The target is a Big-1 domain-containing protein from Candidatus Shapirobacteria.

Target sequence: MLCGLVIGLVVSSRSVIFQGKASSTNNNSVSVQNSYLFASPLAAKADGQEKIRLTIFLLDSRGLGISHQKVTINAPSSLQLINTQPTTDDTGKAIFDSSSTVATTYQISASTGNQVLPQKVKITFN

Starting binder: GLKLYEFEFEVKDGRKYNLFNIPEFKSKQQERTILRGILDILKDERDYYSENGKKQIDKIRKEIEKELEQD

Computed backbone of the complex, before any changes:
Amino acid sequence: MLCGLVIGLVVSSRSVIFQGKASSTNNNSVSVQNSYLFASPLAAKADGQEKIRLTIFLLDSRGLGISHQKVTINAPSSLQLINTQPTTDDTGKAIFDSSSTVATTYQISASTGNQVLPQKVKITFN
Amino acid sequence: GLKLYEFEFEVKDGRKYNLFNIPEFKSKQQERTILRGILDILKDERDYYSENGKKQIDKIRKEIEKELEQD
Repeated sequence: MLCGLVIGLVVSSRSVIFQGKASSTNNNSVSVQNSYLFASPLAAKADGQEKIRLTIFLLDSRGLGISHQKVTINAPSSLQLINTQPTTDDTGKAIFDSSSTVATTYQISASTGNQVLPQKVKITFN
Repeated sequence: GLKLYEFEFEVKDGRKYNLFNIPEFKSKQQERTILRGILDILKDERDYYSENGKKQIDKIRKEIEKELEQD
């Protein structure tokens, strides 16, 4: 406790400097052109059990992740979706798990707010 | 930067699927952010794959880590 004043100043300065503008005040808007939709794996069994994970990275114009943004997957209703993490975390990542009983190839896109990511991905169930 | 790879990864029942749909990145910062996120995905999903698939995942993780160190 005796060093509390000095430690407090150093801790406050260090925390502010270390956190900078890239932390809790991330007010940049989403750049859907920089954002990315990833699927892994690109194919699975059409048994309604095996999953293809859809991961979305919402990035700002700097290429940095934006947290607390809701993502929606655009796909035909035959694709079964689980909203594993539909809101982006501190790295800008949102996660969905997909499955299907229909042996087909789906073209998947993602949206946030009124914006659609221009990148799409094809996933195959067979 | 990394180019799109067509790697077939073995799942537990022996089937092989391509893992990646990575296009060319638009900037170095975007590339670094997405590659770090992909490392997390590969770590989290590793248990879905066969032992051969896990070895392949570990090889690609090392390649990504090396790419992230070069700049």

All structures and effects on binding here are computed, not measured.

## Step 1: R15→F

Problem: The binder's R15, on its second strand, forms a salt bridge with target E50 and lies against the like-charged target K45. Does R15→F cost any predicted binding?

Solution: Yes, predicted binding is lost, and the starting binder remains the working design. F15 finds no steady partner, the pose shifts, and binder N21 loses its hydrogen bonds to the backbone of target L37 and A39. An uncharged ring cannot replace the salt bridge, which probably helps position the binder.

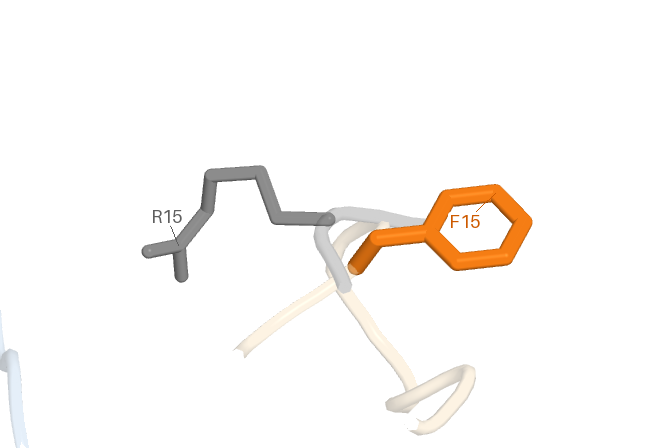
R15→F has no target residue near enough to draw; in the close-ups, old side chains are gray, new ones orange and target residues blue. Throughout, dashed lines are the polar contacts of just the one model drawn; a bond that most other predictions lack is treated as absent in the text.

## Step 2: R15→Q and Q30→F

Problem: Binder R15 pairs with target E50, while Q30, in the first helix, hydrogen-bonds to the backbone of target N34 and rests on L59. Do R15→Q and Q30→F leave predicted binding unchanged?

Solution: No, it falls sharply, and both swaps are dropped. The variant cannot be placed on the target with confidence. Each swap removes a polar interaction, but their effects cannot be separated.

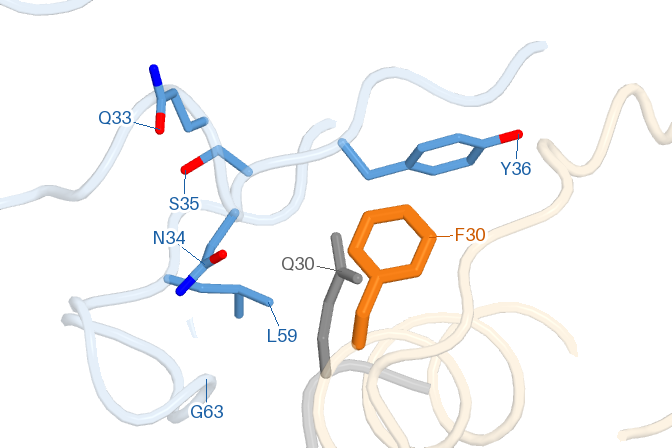
Q30→F is laid onto the earlier pose, beside target Q33, N34, S35, Y36, L59 and G63.

## Step 3: F20→M

Problem: Binder F20, in the loop after the second strand, rests against target F38. Is the binder predicted to be worse after F20→M than the working design?

Solution: No, it is predicted to bind better, and the swap is kept. M20 still meets F38, and binder Y48 gains a contact with target P41. Flexible methionine may settle here more easily than a rigid ring while staying hydrophobic.

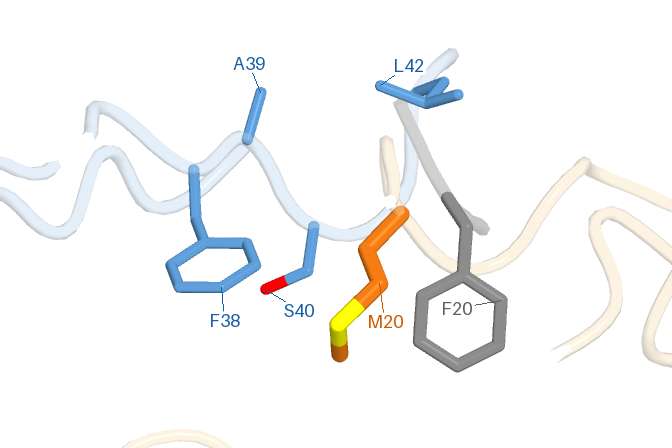
F20→M is shown with target F38, A39, S40 and L42.

## Step 4: F7→E

Problem: Binder F7 sits in a loop, with no lasting target contact. Does F7→E cost anything in modelled binding?

Solution: No, modelled binding gains, and E7 joins the working design. It touches target L2, the pose shifts, and the backbone of binder L19 gains a hydrogen bond to target S40. Glutamate is no natural partner for leucine, so the benefit may come from the reseating.

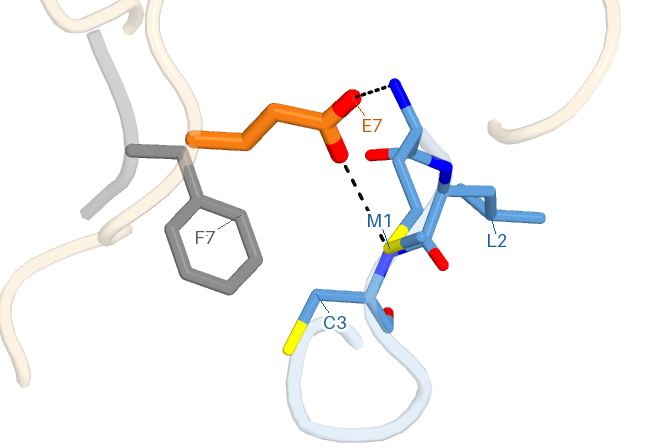
F7→E is shown with target M1, L2 and C3.

## Step 5: G1→S and D71→Q

Problem: At the binder's ends, G1 has no steady contact and D71 only grazes target R14. Do G1→S and D71→Q leave expected binding unchanged?

Solution: No, expected binding goes up, and both swaps are carried forward. The pose shifts, but neither new residue holds on to the target. The contacts do not explain the gain, and neither swap can be credited alone.

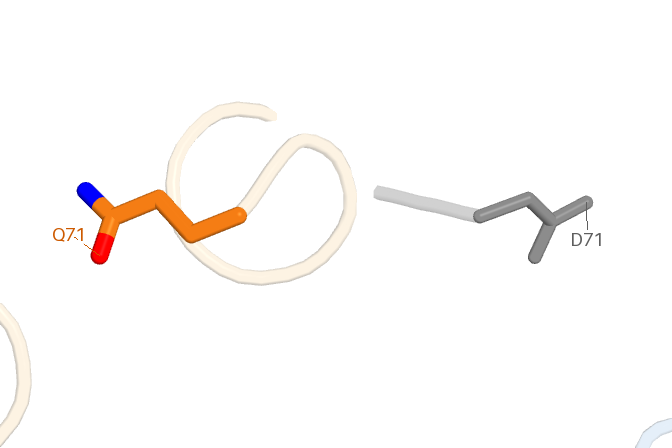
D71→Q is shown with no target residue in range.

## Step 6: E10→L

Problem: Binder E10, on the first strand, has no steady target partner. Does E10→L make a worse predicted binder than the working design?

Solution: Yes, it is predicted to bind worse, so E10 stays. L10 also lacks a partner, and the backbone hydrogen bond from binder L19 to target S40 disappears. The effect is probably indirect, perhaps through the arrangement of the binder's strands.

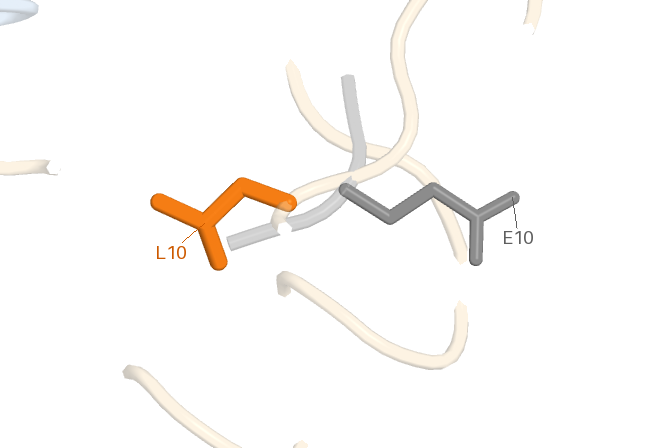
E10→L is shown with no target residue nearby.

## Step 7: Y17→F and M20→E

Problem: Binder Y17, on the second strand, lies against target P41, A43 and A44, and M20 now rests on target S40. Do Y17→F and M20→E cost any predicted binding?

Solution: Yes, a great deal, and neither is kept. In a shifted pose, F17 moves to target F38 and S40, E20 has no steady contact, and binder D13 loses its salt bridge to target K45. New backbone hydrogen bonds to target Y36 and Q119 do not compensate. This pair alone cannot show which swap is responsible.

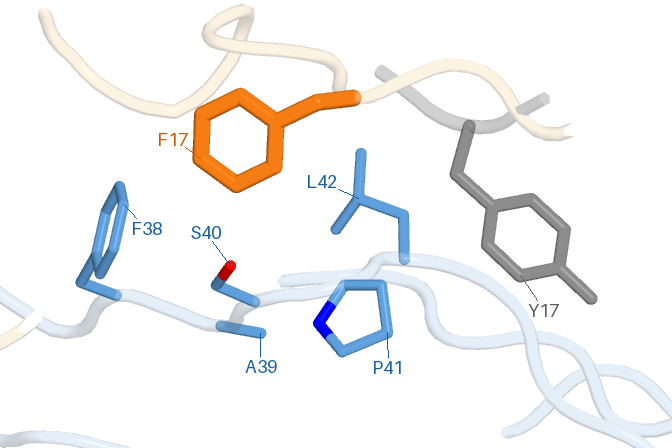
Y17→F is shown with target F38, A39, S40, P41 and L42, the old binder laid onto the new pose.

## Step 8: Y17→F

Problem: Binder Y17 covers target P41, A43 and A44. Does Y17→F by itself, which removes only the hydroxyl, leave computed binding unchanged?

Solution: No, computed binding drops steeply, so Y17 stays. F17 retains only A43, and the side contacts of binder N18 with target L42 and binder P23 with target F38 fade. The hydroxyl may help seat the ring, although no hydrogen bond from it to the target is evident. This swap could account for step 7 without M20→E.

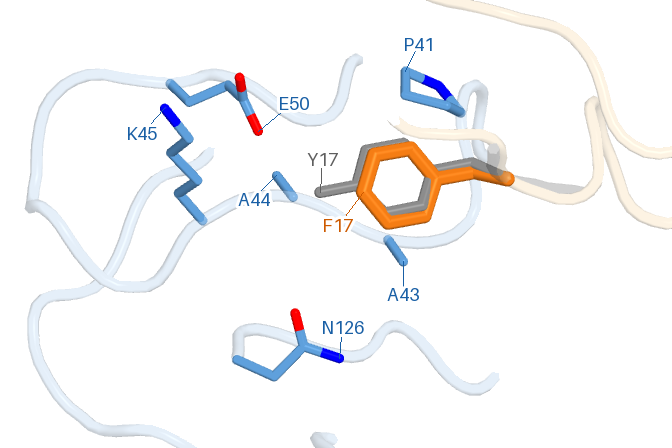
Y17→F is shown with target P41, A43, A44, K45, E50 and N126.

## Step 9: Y17→F and K55→R

Problem: Binder Y17 sits on target P41, A43 and A44, while K55, in the second helix, has no steady contact. Is the binder predicted to be worse after Y17→F and K55→R than the working design?

Solution: Yes, far worse, and both are discarded. F17 again keeps only A43, R55 finds no partner, and binder I41 leaves target F57. The loss resembles that from Y17→F alone, so arginine offers no apparent rescue.

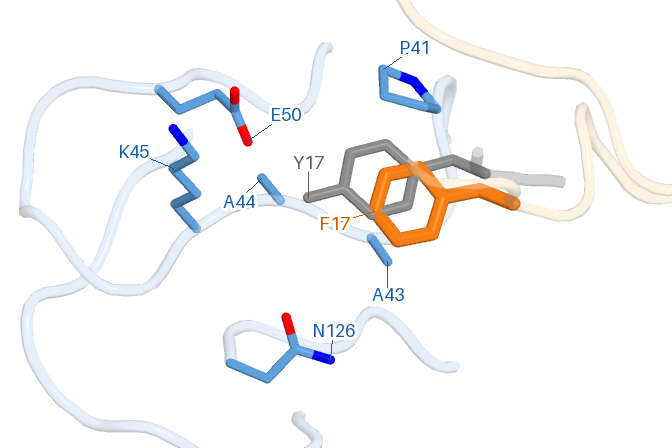
Y17→F is shown among target P41, A43, A44, K45, E50 and N126.

## Step 10: K59→E

Problem: Binder K59, also in the second helix, makes no lasting target contact. Does the charge reversal K59→E cost any predicted binding?

Solution: No, predicted binding holds, and the working design stays as it is. E59 likewise has no partner, so charge here seems to matter little. Binder I41 loses its contact with target F57 at no evident cost.

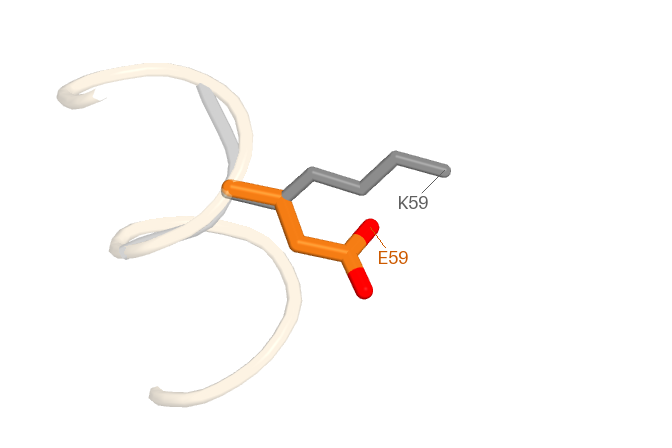
K59→E is shown with no target residue close enough to draw.

## Step 11: Y17→W

Problem: Binder Y17 fits against target P41, A43 and A44. Does the larger ring of Y17→W leave modelled binding unchanged?

Solution: No, modelled binding goes far down, and the swap is rejected. W17 touches the same residues, so the contacts do not explain the loss. Since phenylalanine also fares badly, the site seems to need tyrosine's particular shape and hydroxyl, beyond a merely aromatic ring.

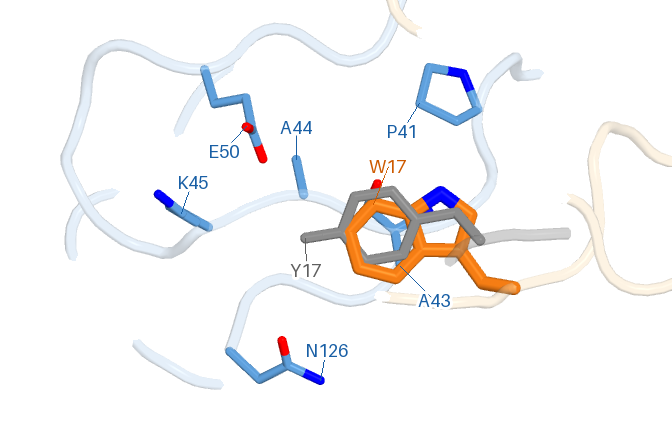
Y17→W is shown with target P41, A43, A44, K45, E50 and N126.

## Step 12: Q30→M

Problem: From the first helix, binder Q30 hydrogen-bonds to the backbone of target N34 and leans on L59. Is predicted binding worse after Q30→M than in the working design?

Solution: Yes, it is worse, so Q30 stays. M30 touches N34 without the hydrogen bond and leaves L59. The pose shifts, and binder N21 regains its hydrogen bonds to the backbone of target L37 and A39. Methionine has similar reach but no amide, which suggests that the polar tip matters.

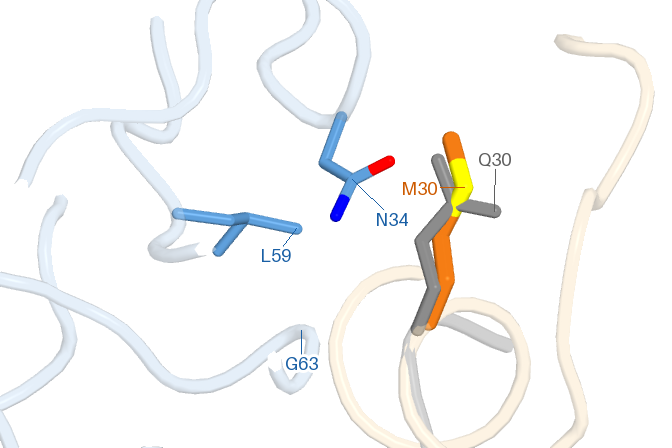
Q30→M is shown with target N34, L59 and G63.

## Step 13: N18→L

Problem: Binder N18, on the second strand, touches target L42 and shares a backbone-to-backbone hydrogen bond with it. Does N18→L cost any expected binding?

Solution: No, expected binding holds, though without a gain the swap is not adopted. L18 keeps both interactions. The hydrogen bond belongs to the main chain, which probably explains why a different side chain is tolerated.

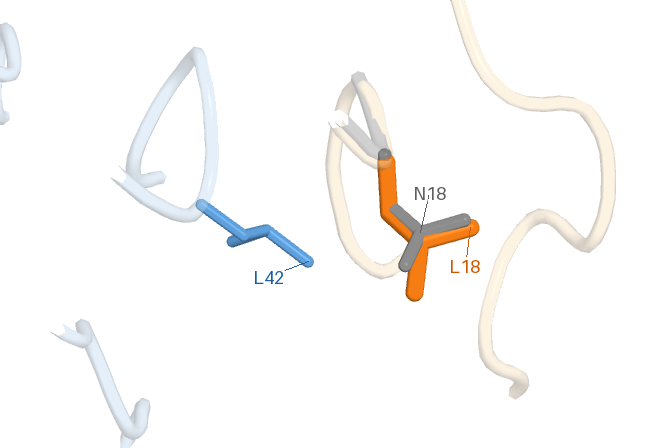
N18→L is shown with target L42.

## Step 14: E10→L and N21→D

Problem: Binder E10 has no steady contact, and loop residue N21 now only brushes target F38, L42 and V121. Do E10→L and N21→D leave predicted binding unchanged?

Solution: No, it falls heavily, and both are dropped. L10 has no partner, and D21 skims target Y36, F38 and L42. As the pose shifts, binder R15 loses its salt bridge to target E50, and binder L19 its hydrogen bond to target S40. E10→L alone costs less, so a charge beside these largely hydrophobic residues may add to the harm.

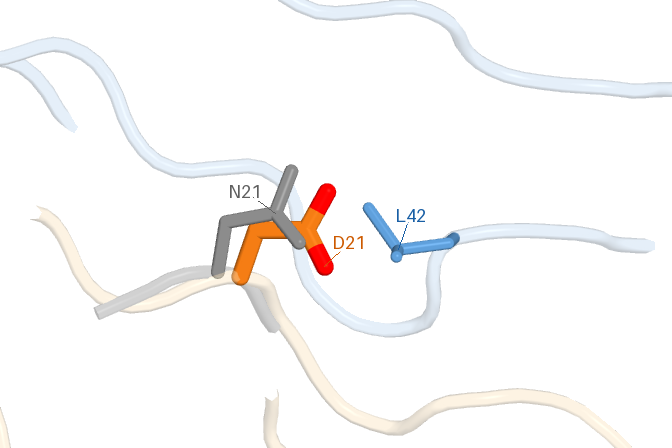
N21→D is shown with target L42.

## Step 15: L19→W and N21→D

Problem: In the same binder loop, L19 hydrogen-bonds through its backbone to target S40, and N21 lightly touches target F38, L42 and V121. Do L19→W and N21→D make a worse predicted binder than the working design?

Solution: Yes, it is predicted to bind worse, and neither is kept. W19 rests on S40 and bonds backbone to backbone with L42, D21's backbone bonds to target Y36, and binder M20 loses S40. The added bulk or charge may unsettle the loop, but neither swap is tested alone.

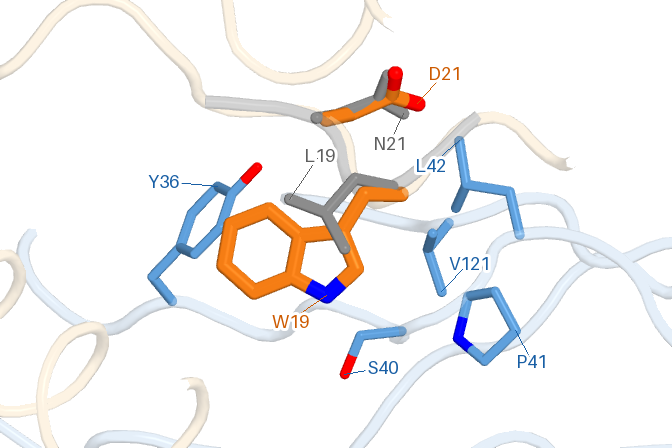
L19→W and N21→D are shown with target Y36, S40, P41, L42 and V121.

## Step 16: E45→S

Problem: Binder E45, in the first helix, lies against target S40 and hydrogen-bonds to it. Does E45→S cost any computed binding?

Solution: Yes, computed binding is lost, so E45 stays. S45 hardly reaches S40, and the pose shifts. Serine can form hydrogen bonds but is probably too short to span this gap.

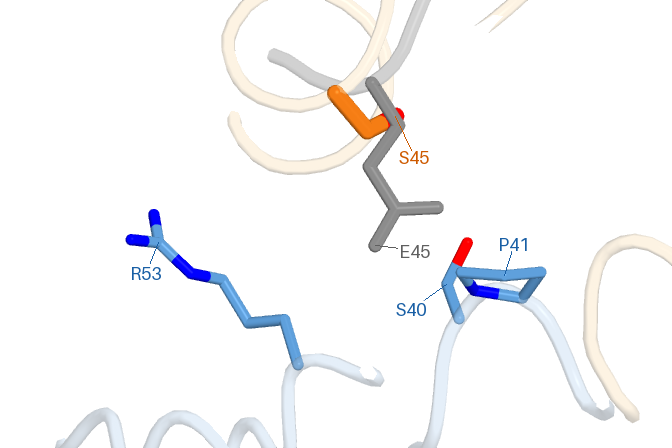
E45→S is shown with target S40, P41 and R53.

## Step 17: N21→L

Problem: Binder N21 sits loosely beside the hydrophobic target residues F38, L42 and V121. Does N21→L leave predicted binding unchanged?

Solution: No, it goes down, and N21 is retained. L21 only grazes F38 and L42, a change too small to explain the loss. Asparagine may suit the loop's shape better than either leucine or aspartate.

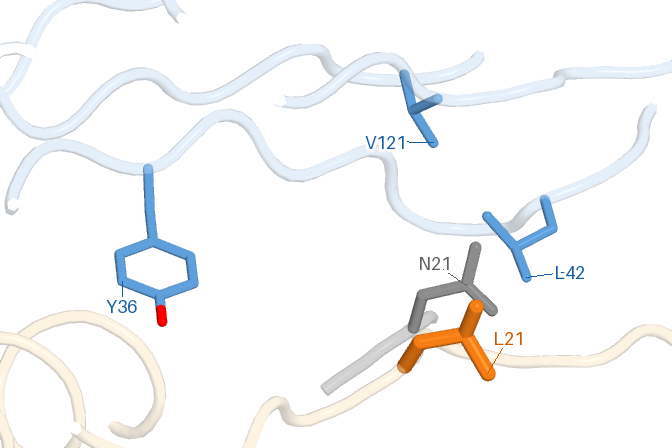
N21→L is shown with target Y36, L42 and V121.

## Step 18: Q29→E

Problem: Binder Q29, early in the first helix, lies along the target loop of R62, G63 and L64. Is the binder expected to be worse after Q29→E than the working design?

Solution: Yes, it is expected to bind worse, so Q29 stays. E29 keeps only L64 and forms no salt bridge with R62. The pose shifts, binder I41 leaves target F57, and binder N21 gains hydrogen bonds to target Y36, L37 and A39. A neutral amide may lie against this loop more easily than a carboxylate, which prefers water.

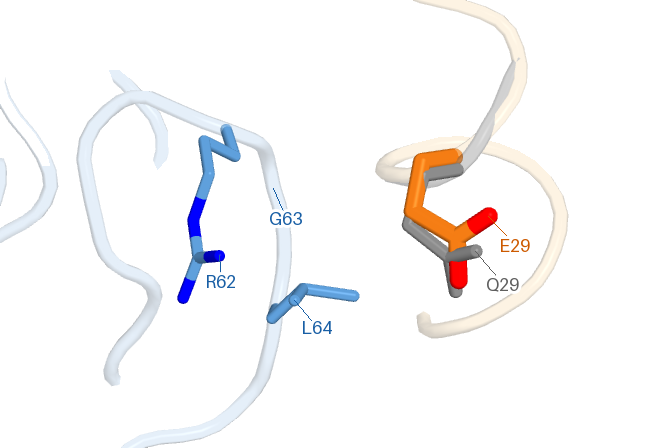
Q29→E is shown with target R62, G63 and L64.

## Step 19: R15→N and N18→E

Problem: On the second strand, binder R15 pairs with target E50 and rests on K45, while N18 bonds to the backbone of target L42. Do R15→N and N18→E cost any predicted binding?

Solution: Yes, the predicted loss is large, and both are discarded. N15 loses the salt bridge and scarcely touches K45, while E18 preserves the L42 contacts. Binder N21 again bonds to target Y36, L37 and A39 without rescuing the design. Step 1 makes the loss of arginine the likelier cause, though the charge on E18 may contribute.

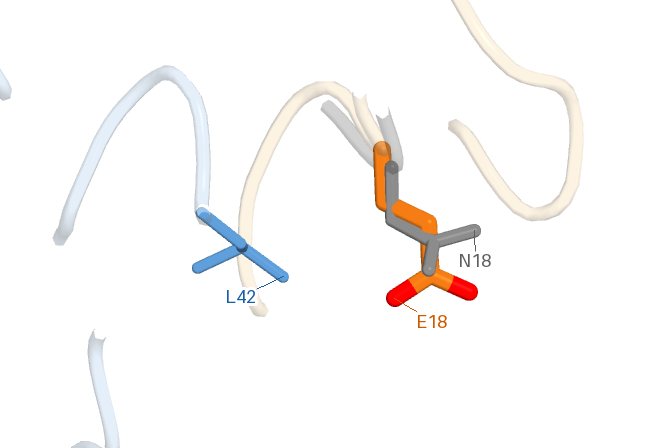
N18→E is shown with target L42.

## What the predictions favor

The best design is the one from step 5. It carries G1→S, F7→E, F20→M and D71→Q, and is predicted to bind far better than the start, with a confidently modelled interface.

Final binder: SLKLYEEEFEVKDGRKYNLMNIPEFKSKQQERTILRGILDILKDERDYYSENGKKQIDKIRKEIEKELEQQ

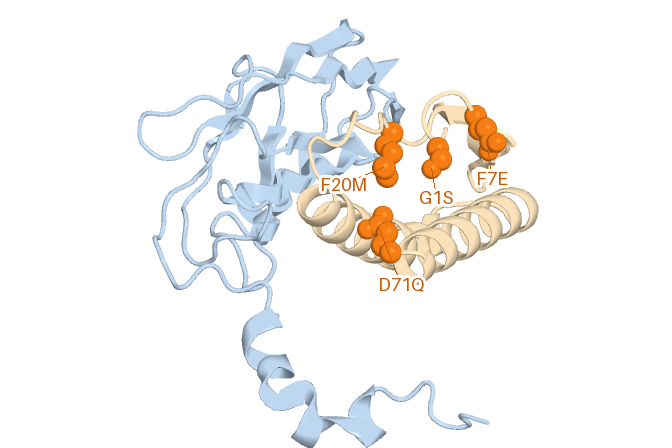
The final complex has the target in pale blue, the binder in pale orange and the changed side chains as orange spheres.

On the binder's second strand, the predictions favor tyrosine at 17 against target P41, A43 and A44, and arginine at 15 to pair with target E50, alongside the salt bridge from binder D13 to target K45. Position 18 supplies a backbone bond to target L42 and accepts asparagine or leucine. In the following loop, methionine is preferred to phenylalanine at 20, and asparagine is best left at 21.

On the first helix, they favor glutamine at 29 against the target's R62 to L64 loop, glutamine at 30 for the backbone of target N34, and a long glutamate at 45 to reach target S40. Binder I34, I38 and I41 cover the largely hydrophobic patch of target Y36, F38, T55, F57 and L59, while binder D40 pairs with target K93 and binder Y48 bonds to target E50. These last positions are not varied, so their importance is inferred from structure alone.

The predictions argue against other aromatic rings at 17, uncharged residues at 15, an acid at 29, hydrophobic residues at 10, 21 or 30, and a short side chain at 45. They also caution against judging by contacts alone, since extra hydrogen bonds can accompany weaker predicted binding, and swaps with little direct contact can move it either way.